# Fitting an antibody to a polar helical surface

A surface rich in arginine, histidine and glutamate poses a chemical problem: its side chains are comfortable in water, so a binder must replace the hydrogen bonds it displaces while finding nonpolar surface to bury. Here that surface belongs to a DNA-binding protein from Alphaproteobacteria, and the binder is an antibody Fv. All structures and outcomes are computed predictions, with nothing measured.

Target: MLSKPFMTTQEIAELLKVREPTVRSWIHHQELRAIRLGREFRVAVKDLEAFVNEHATRAPSSGRETKDG

Starting antibody: VH: QVQLVQSGAEVKKPGASVKVSCRASGYTFTDHAISWVRQAPGQGLEWMGWIYPAFDDTDYSQKLQGRVTMTTDTSTNTVYMELRTLQSDDTAVYYCAREPLSSKSEGSESYKYVWGQGTTVTVSS VL: DVVMTQSPLSLPVTLGQPASISCRSSQSLLLLNGVGSLNWFQQGPGQSPRRLIYKVSNRASGVPDRFSGSGSGTDFTLKISRVEAEDVGVYYCMQSLENPLTFGGGTKVEIK

Structure prediction before any mutation:
């Protein structure tokens, strides 16, 4: 569990070991919920946890997946 | 209806620049990132980068970094892709594509990938 | 970068028969909790690409149910249960987990 209520895209990239533009891409596609502060983003820790923990059902091998936005 | 309409074909000499436009309509322009993908003759698809029009946020493929610039004009809902220092292997069809929004329902128009018609750029001496 | 490898490169098919296309990624496309970020696109002759499948197995809106996707981790399959004339073209897988976004080399489906 992270000690901060919000994280930057750079902090998330470091935590998840991806390039920072990847995190911005997730935000732009609305896969990762964020608050926009001008040209920057802030992500609530619980929204990052939901993203990481995936609240959608895993894709089954039969080729079916359900998603709500 | 969502549409992306690109500028017409271009013929360029090596060393020149090309600026391809992609005019969006039928949705809120600043809500969706626009990616650019190119396809050399007889070849597969190559991602070039994306721009998020709300504040011109970009990421470019490492191969093209330094030669490509993407910008927007929100008054005309248009994205521009400029590729500089053209060489013959930049000959390709260049596509813009509107990226979907994953927060929307599957049936939503915003959940769809939408592609422009392509712009042929030919680089020849 | 994630390398996407498709097979076969060319797939001649008799009308009405099934077709199967394989795609393999150089690294798992699952984020920590198993979300697959694998898409399939179709490009007809002289046309722009269109998305057929997203998140491994979900058909995009308007895509006929003869198209299905499956797979996990690094191995993915697109199937066409009964090929129709309009299905000719080149099919690409694409990973959308991380930048740069990368495509497979393509599989050309043609009627023999």
């Amino acid at each position: 569990m992270l000690s901060k209520p919000f994280m930057t895209t750079q902090e998330i990239a470091e935590l998840l070991k991806v390039r920072e533009p990847t995190v911005r891409s997730w935000i732009h596609h609305q896969e990762l919920r964020a608050i926009r502060l001008g040209r920057e983003f802030r992500v609530a820790v619980k929204d990052l946890e939901a993203f990481v923990n995936e609240h959608a059902t895993r894709a089954p091998s039969s080729g079916r997946e359900t998603k709500d936005g | 209806q969502v549409q992306l309409v690109q500028s017409g074909a271009e013929v360029k000499k090596p060393g020149a620049s090309v600026k391809v436009s992609c005019r969006a309509s039928g949705y809120t322009f600043t809500d969706h990132a626009i990616s650019w993908v190119r396809q050399a003759p007889g070849q597969g698809l190559e991602w070039m980068g994306w721009i998020y029009p709300a504040f011109d946020d970009t990421d470019y493929s490492q191969k093209l970094q330094g030669r490509v610039t993407m910008t927007t004009d929100t008054s005309t809902n248009t994205v521009y892709m400029e590729l500089r220092t053209l060489q013959s292997d930049d000959t390709a069809v260049y596509y813009c594509a509107r990226e979907p929004l994953s927060s929307k329902s599957e049936g939503s128009e915003s959940y769809k990938y939408v592609w422009g018609q392509g712009t042929t750029v030919t680089v020849s001496s | 970068d994630v390398v996407m490898t498709q097979s076969p490169l060319s797939l001649p098919v008799t009308l009405g028969q099934p077709a199967s296309i394989s795609c393999r990624s150089s690294q798992s496309l699952l984020l920590l909790n198993g979300v697959g970020s694998l898409n399939w696109f179709q490009q007809g002759p002289g046309q722009s690409p269109r998305r057929l499948i997203y998140k491994v197995s979900n058909r995009a809106s308007g895509v006929p149910d003869r198209f299905s996707g499956s797979g996990s981790g690094t191995d993915f399959t697109l199937k066409i249960s009964r090929v129709e004339a309009e299905d000719v073209g080149v099919y690409y897988c694409m990973q959308s987990l991380e930048n740069p976004l990368t495509f497979g080399g393509g599989t050309k489906v043609e009627i023999k």

Numbering runs sequentially along each chain rather than following an antibody scheme. Residues labelled heavy or light belong to the antibody, and all others to the target. Each candidate is built on the running best and compared with it.

## Heavy CDR-H2, CDR-H3 and light CDR-L2

The first candidate carries heavy K104S, replacing a lysine that only grazes Gln30. It is predicted to destabilize the complex. The model finds no reliable placement for the antibody, a result that so faint a contact does not explain.

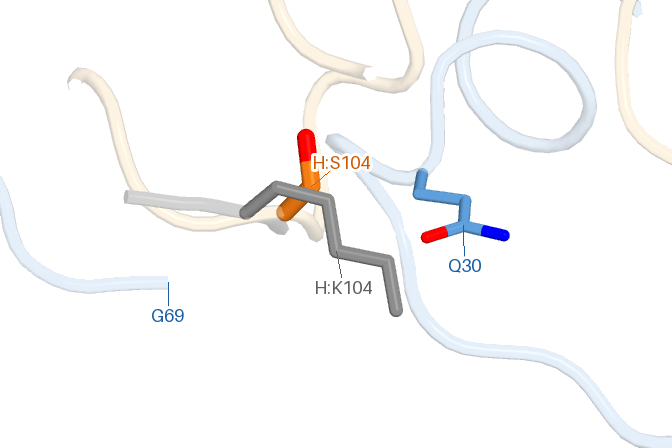
Heavy K104S overlaid on the earlier pose near Gln30 and Gly69, with the old side chain gray, the new one orange and target residues blue. The close-ups each come from a single predicted structure, whose polar contacts are dashed; the text counts only contacts that most of the models share.

Next, heavy A54S comes with light K55E. Heavy Ala54 brushes Arg36, and light Lys55 rests against Glu65. By the model, this candidate is less likely to bind, and its pose is uncertain. A glutamate facing Glu65 could be repelled, but the two mutations cannot be separated.

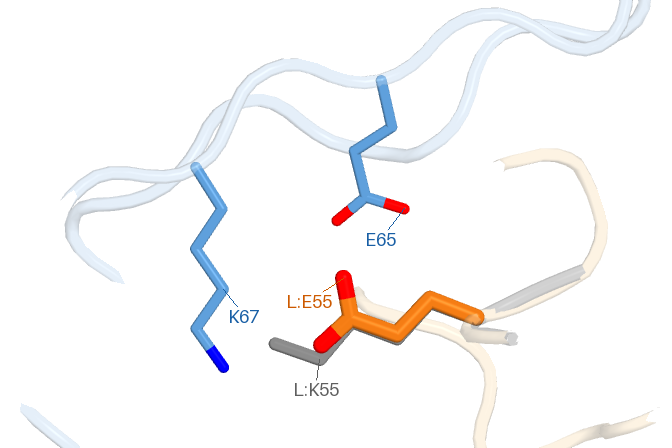
Light K55E overlaid on the earlier pose, with Glu65 and Lys67.

Heavy W50Y alters a tryptophan lying across Arg24, Ser25 and His28. The mutation is predicted to destabilize the complex. No dependable pose emerges, perhaps because tyrosine's single ring cannot cover the stretch of helix that the indole spans.

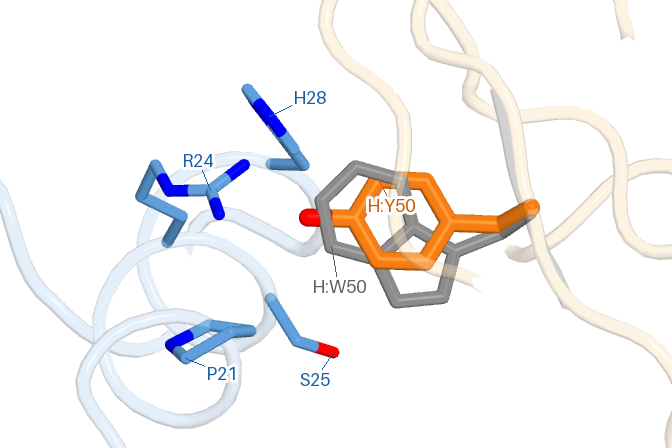
Heavy W50Y overlaid on the earlier pose, with Pro21, Arg24, Ser25 and His28.

Heavy L101T and S102Y change neighbours in CDR-H3. Heavy Leu101 leans on His29 and Gln30, while heavy Ser102 forms a backbone hydrogen bond with His29 and also touches and hydrogen-bonds to Glu31. The model rates the pair less likely to bind. It cannot place the antibody with confidence; lost packing or crowding by the tyrosine could be responsible.

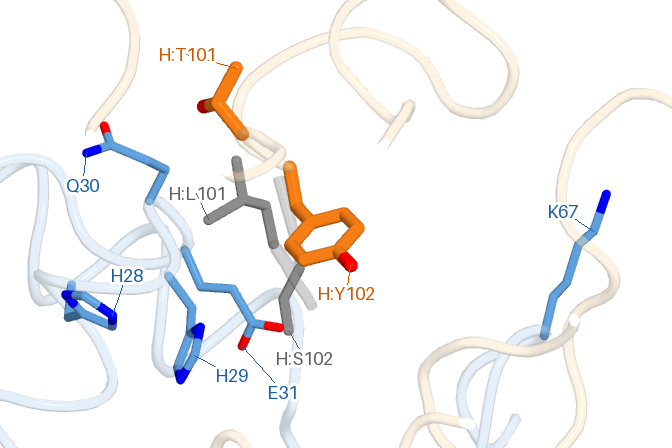
Heavy L101T and S102Y, with His28, His29, Gln30 and Glu31.

Heavy L101S changes only the leucine that meets His29 and Gln30. The predicted effect is destabilizing, again with no settled pose. Serine and threonine are both shorter and more polar than leucine, which suggests that this position needs nonpolar reach. The running best remains the starting antibody.

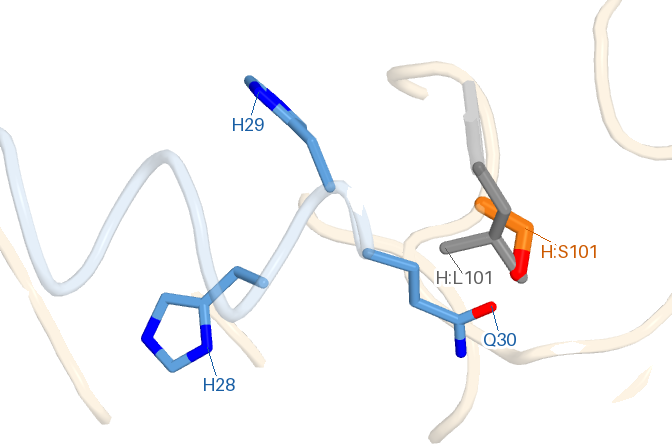
Heavy L101S overlaid on the earlier pose, with His28, His29 and Gln30.

Heavy A54Y puts a large ring where alanine just reaches Arg36. Predicted stability is about the same. The tyrosine lies against Arg36, but the pose shifts and heavy Asp57 loses its packing on His28, so gain and loss may cancel. The mutation is not kept.

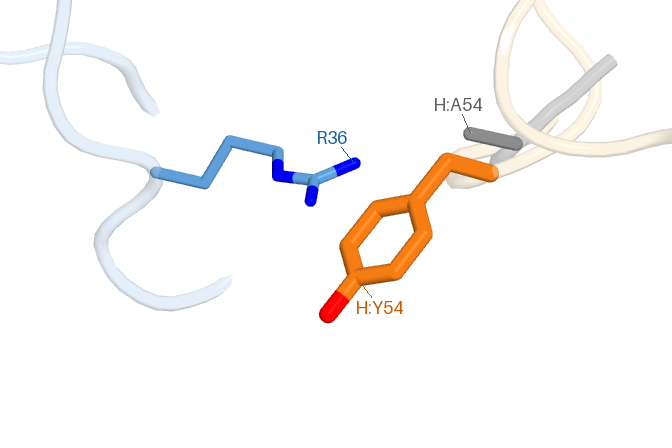
Heavy A54Y beside Arg36.

## Light CDR-L3

Light L97F replaces a leucine in marginal contact with Thr22 and Trp26. This candidate is more likely to bind, by the model, and becomes the running best. The phenylalanine touches the same residues just as lightly, so its contacts do not explain the gain. The pose shifts, however, and the ring may help by changing how the loop sits.

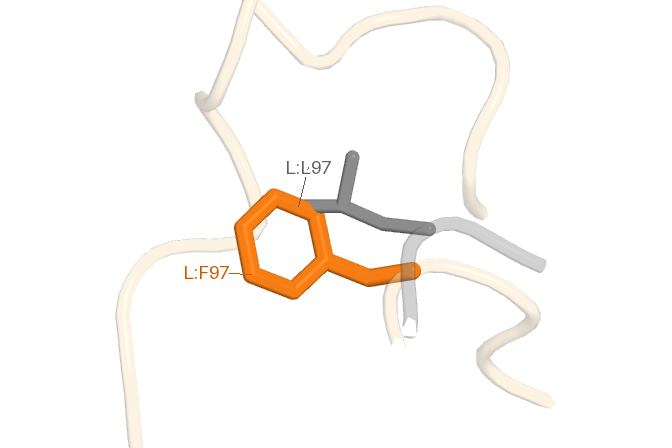
Light L97F, with no target residue close enough to be drawn.

Light E98Y exchanges a glutamate resting on Thr22 for an aromatic residue. It is predicted to stabilize the complex and is carried forward. The tyrosine settles on Val18, and neighbouring light Asn99 gains packing against Pro21 and Thr22. A ring plausibly suits this nonpolar spot better than a carboxylate, which is costly to take out of water.

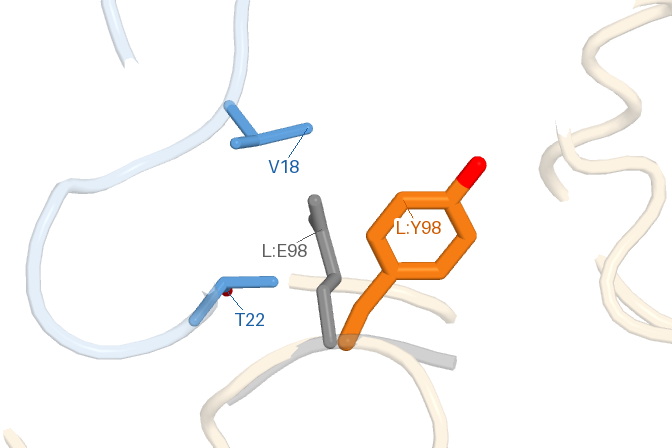
Light E98Y with Val18 and Thr22, the old binder overlaid on the new pose.

Light N99S shortens that asparagine, which besides touching Pro21 and Thr22 makes backbone hydrogen bonds to Arg19 and Thr22. The model finds binding more likely, and the mutation joins the running best. Serine keeps those bonds and the Pro21 contact but no longer presses on Thr22, while heavy Trp50 now reaches Pro21. The smaller side chain may let the helix sit closer.

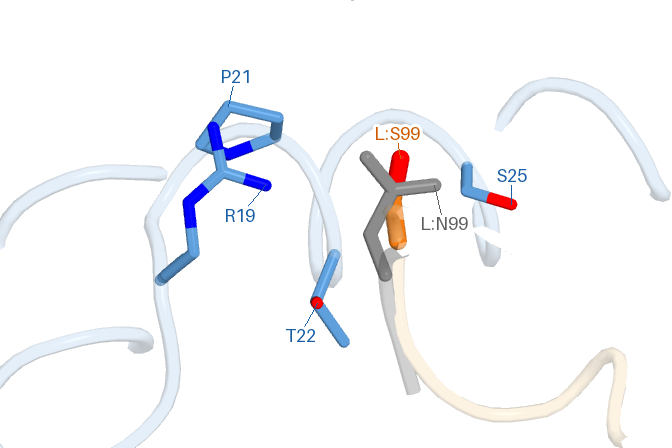
Light N99S, with Arg19, Pro21, Thr22 and Ser25.

## Light CDR-L1 and the heavy loops

Heavy K104S returns, now with light V35N. The lysine skims Gln30, and the valine skims His55. The candidate is about as likely to bind as the running best, by the model, and is set aside. Neither new residue holds a lasting contact. The earlier penalty for heavy K104S thus seems to depend on context, either the remodelled CDR-L3 or the accompanying mutation.

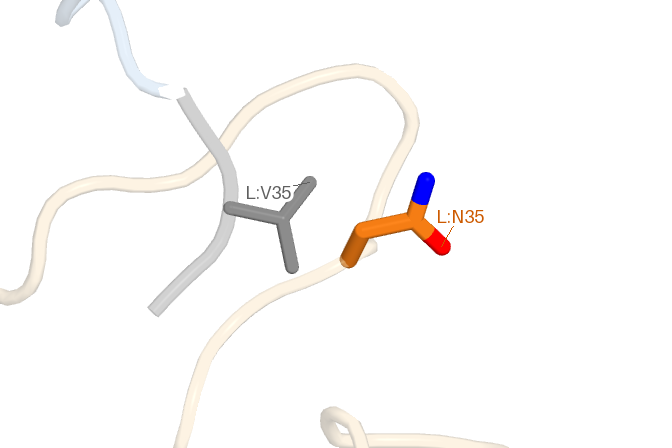
Light V35N, the old binder overlaid on the new pose, with no target residue near enough to be drawn.

Heavy Y52N removes a ring that sits against His28. A less stable complex is predicted. The asparagine still touches His28 and even adds a hydrogen bond to it, but this apparently does not repay the loss of a broad aromatic surface.

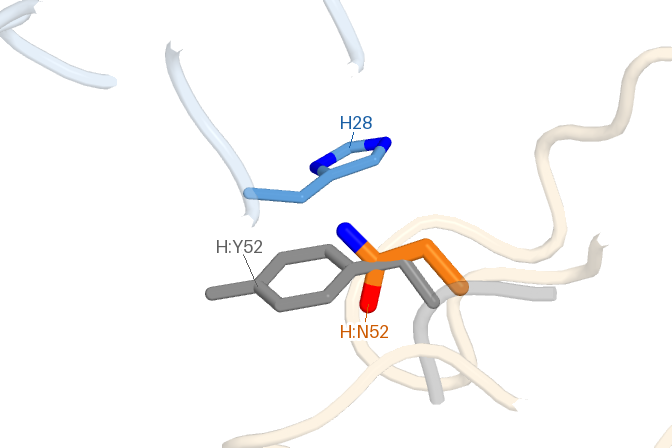
Heavy Y52N beside His28.

Heavy Y111L is paired with light G34R. The tyrosine has no consistent target contact, and the glycine hardly reaches His55. Together they are predicted to stabilize the complex, and both enter the running best.

Light Arg34 lies along Phe51 and Val52, hydrogen-bonds to the backbone of Phe51, pairs backbone to backbone with Val52 and forms a salt bridge with Glu54. As the pose shifts, light Asn33 gains hydrogen bonds to the Val52 backbone and Asn53, and light Ser37 gains one to Glu31. Heavy Leu111 still makes no stable contact. The new network points toward the arginine, although neither mutation is tested alone.

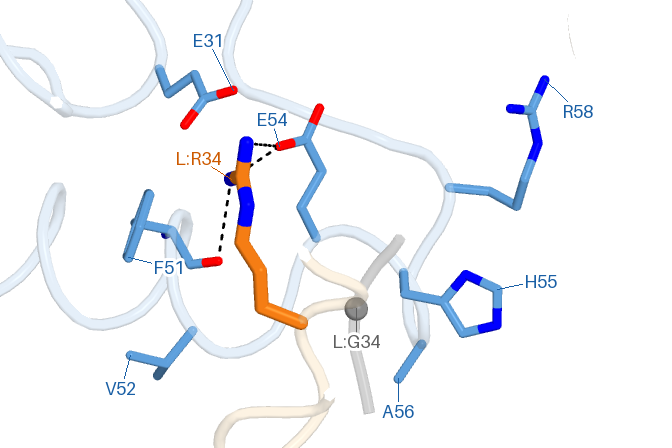
Light G34R, with Glu31, Phe51, Val52, Glu54 and His55.

Light R34Y swaps out that arginine, with its hold on Phe51, Val52 and Glu54. By the model, binding becomes less likely. Tyrosine packs against all three, keeps the Val52 backbone bond and adds a hydrogen bond to Glu31. However, the salt bridge and the bond to the Phe51 backbone disappear, and light Phe97 loses a contact it has by now made with Phe51. Bulk seems a poor substitute for arginine's charge and hydrogen-bond donors.

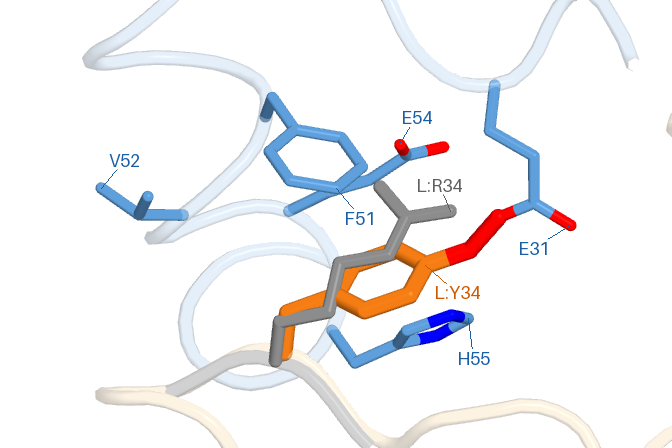
Light R34Y, with Glu31, Phe51, Val52, Glu54 and His55.

Heavy W50Q and Y52Q replace two aromatics: the tryptophan covers Pro21, Arg24, Ser25 and His28, and the tyrosine meets His28. The pair is predicted to destabilize the complex. Heavy Gln52 still touches His28, but heavy Gln50 only brushes Ser25 and His29. Heavy Asp59 loses its salt bridge with Arg19, while light Ser99 picks up Thr22. Lost aromatic coverage is a likely cause, consistent with the single mutations at both positions.

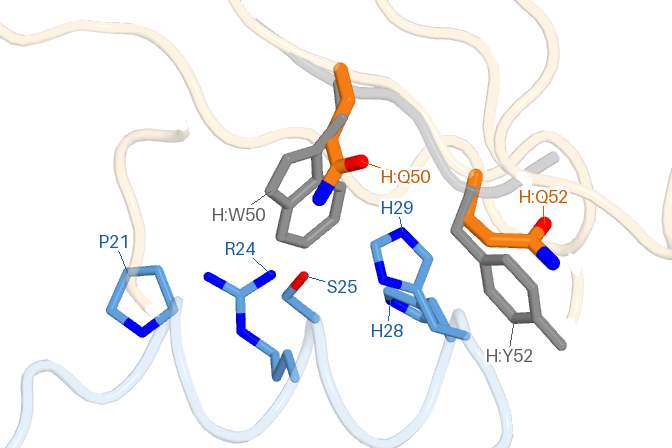
Heavy W50Q and Y52Q, with Pro21, Arg24, Ser25, His28 and His29.

Light N33Y and R34I come together. The asparagine bonds to the Val52 backbone and Asn53 and touches Ala56, while the arginine engages Phe51, Val52 and Glu54. The model judges this candidate less likely to bind. Light Tyr33 keeps only Ala56, and light Ile34 packs against Phe51, Val52 and His55 without polar bonds. Light Ser37 also loses its bond to Glu31, and light Phe97 its contact with Phe51. Nonpolar packing apparently cannot replace the network, though the loss cannot be divided between the mutations.

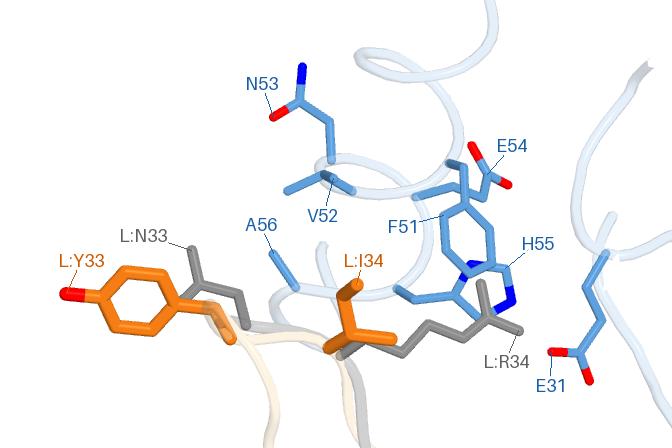
Light N33Y and R34I, with Phe51, Val52, Asn53, Glu54, His55 and Ala56.

Heavy F55M changes a phenylalanine that nestles against Arg36, Arg39 and Phe41 and makes a backbone hydrogen bond to Arg39. Predicted stability is essentially unchanged. Methionine preserves these contacts, and heavy Ala54 gains a backbone bond to Arg36, suggesting that either large nonpolar side chain fits. The running best keeps phenylalanine.

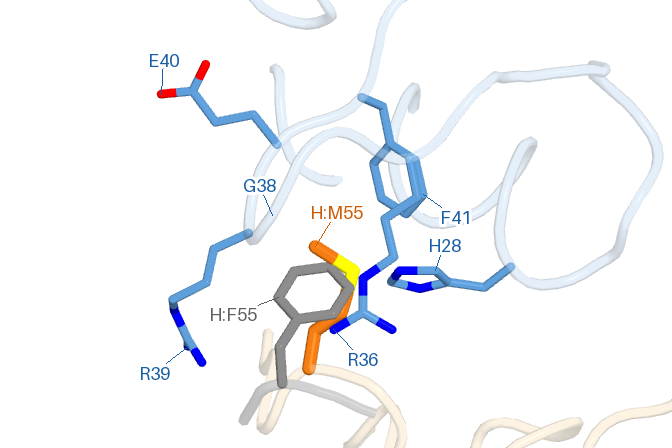
Heavy F55M, with Arg36, Arg39 and Phe41.

## The whole interface

The best design overall carries light G34R, L97F, E98Y and N99S, plus heavy Y111L. By the model, it is far more likely to bind than the starting antibody, and its interface is confidently predicted.

Final antibody: VH: QVQLVQSGAEVKKPGASVKVSCRASGYTFTDHAISWVRQAPGQGLEWMGWIYPAFDDTDYSQKLQGRVTMTTDTSTNTVYMELRTLQSDDTAVYYCAREPLSSKSEGSESLKYVWGQGTTVTVSS VL: DVVMTQSPLSLPVTLGQPASISCRSSQSLLLLNRVGSLNWFQQGPGQSPRRLIYKVSNRASGVPDRFSGSGSGTDFTLKISRVEAEDVGVYYCMQSFYSPLTFGGGTKVEIK

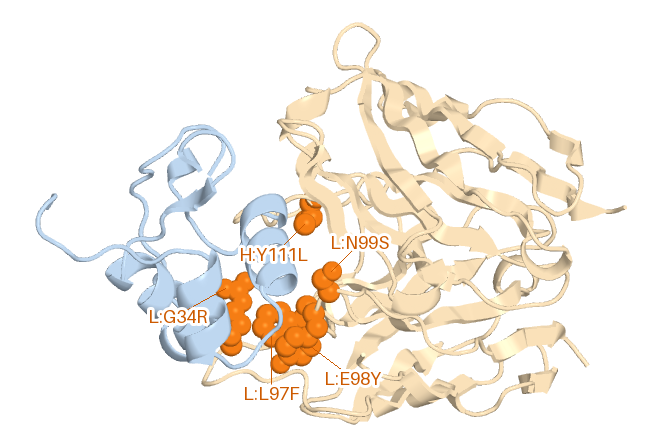
The final complex, with the target pale blue, the antibody pale orange and side chains that differ from the start as orange spheres.

Along the helix from Pro21 to His29, the predictions favor broad side chains: tryptophan at heavy 50, tyrosine at heavy 52 and leucine at heavy 101. Beside them, heavy Asp57 and Asp59 pair with Arg24 and Arg19, although neither is varied. Heavy 55 accepts phenylalanine or methionine against Arg36, Arg39 and Phe41.

In CDR-L3, the model prefers phenylalanine at light 97, which ends up against Trp26 and Phe51, tyrosine at light 98 over Val18, and a small serine at light 99, where the backbone does the bonding. Around Phe51 to Glu54, it favors arginine at light 34, with light Asn33 supplying further hydrogen bonds.

The predictions argue against smaller or more polar residues at heavy 50, 52 and 101, and against trading the charge and hydrogen bonds of CDR-L1 for uncharged bulk.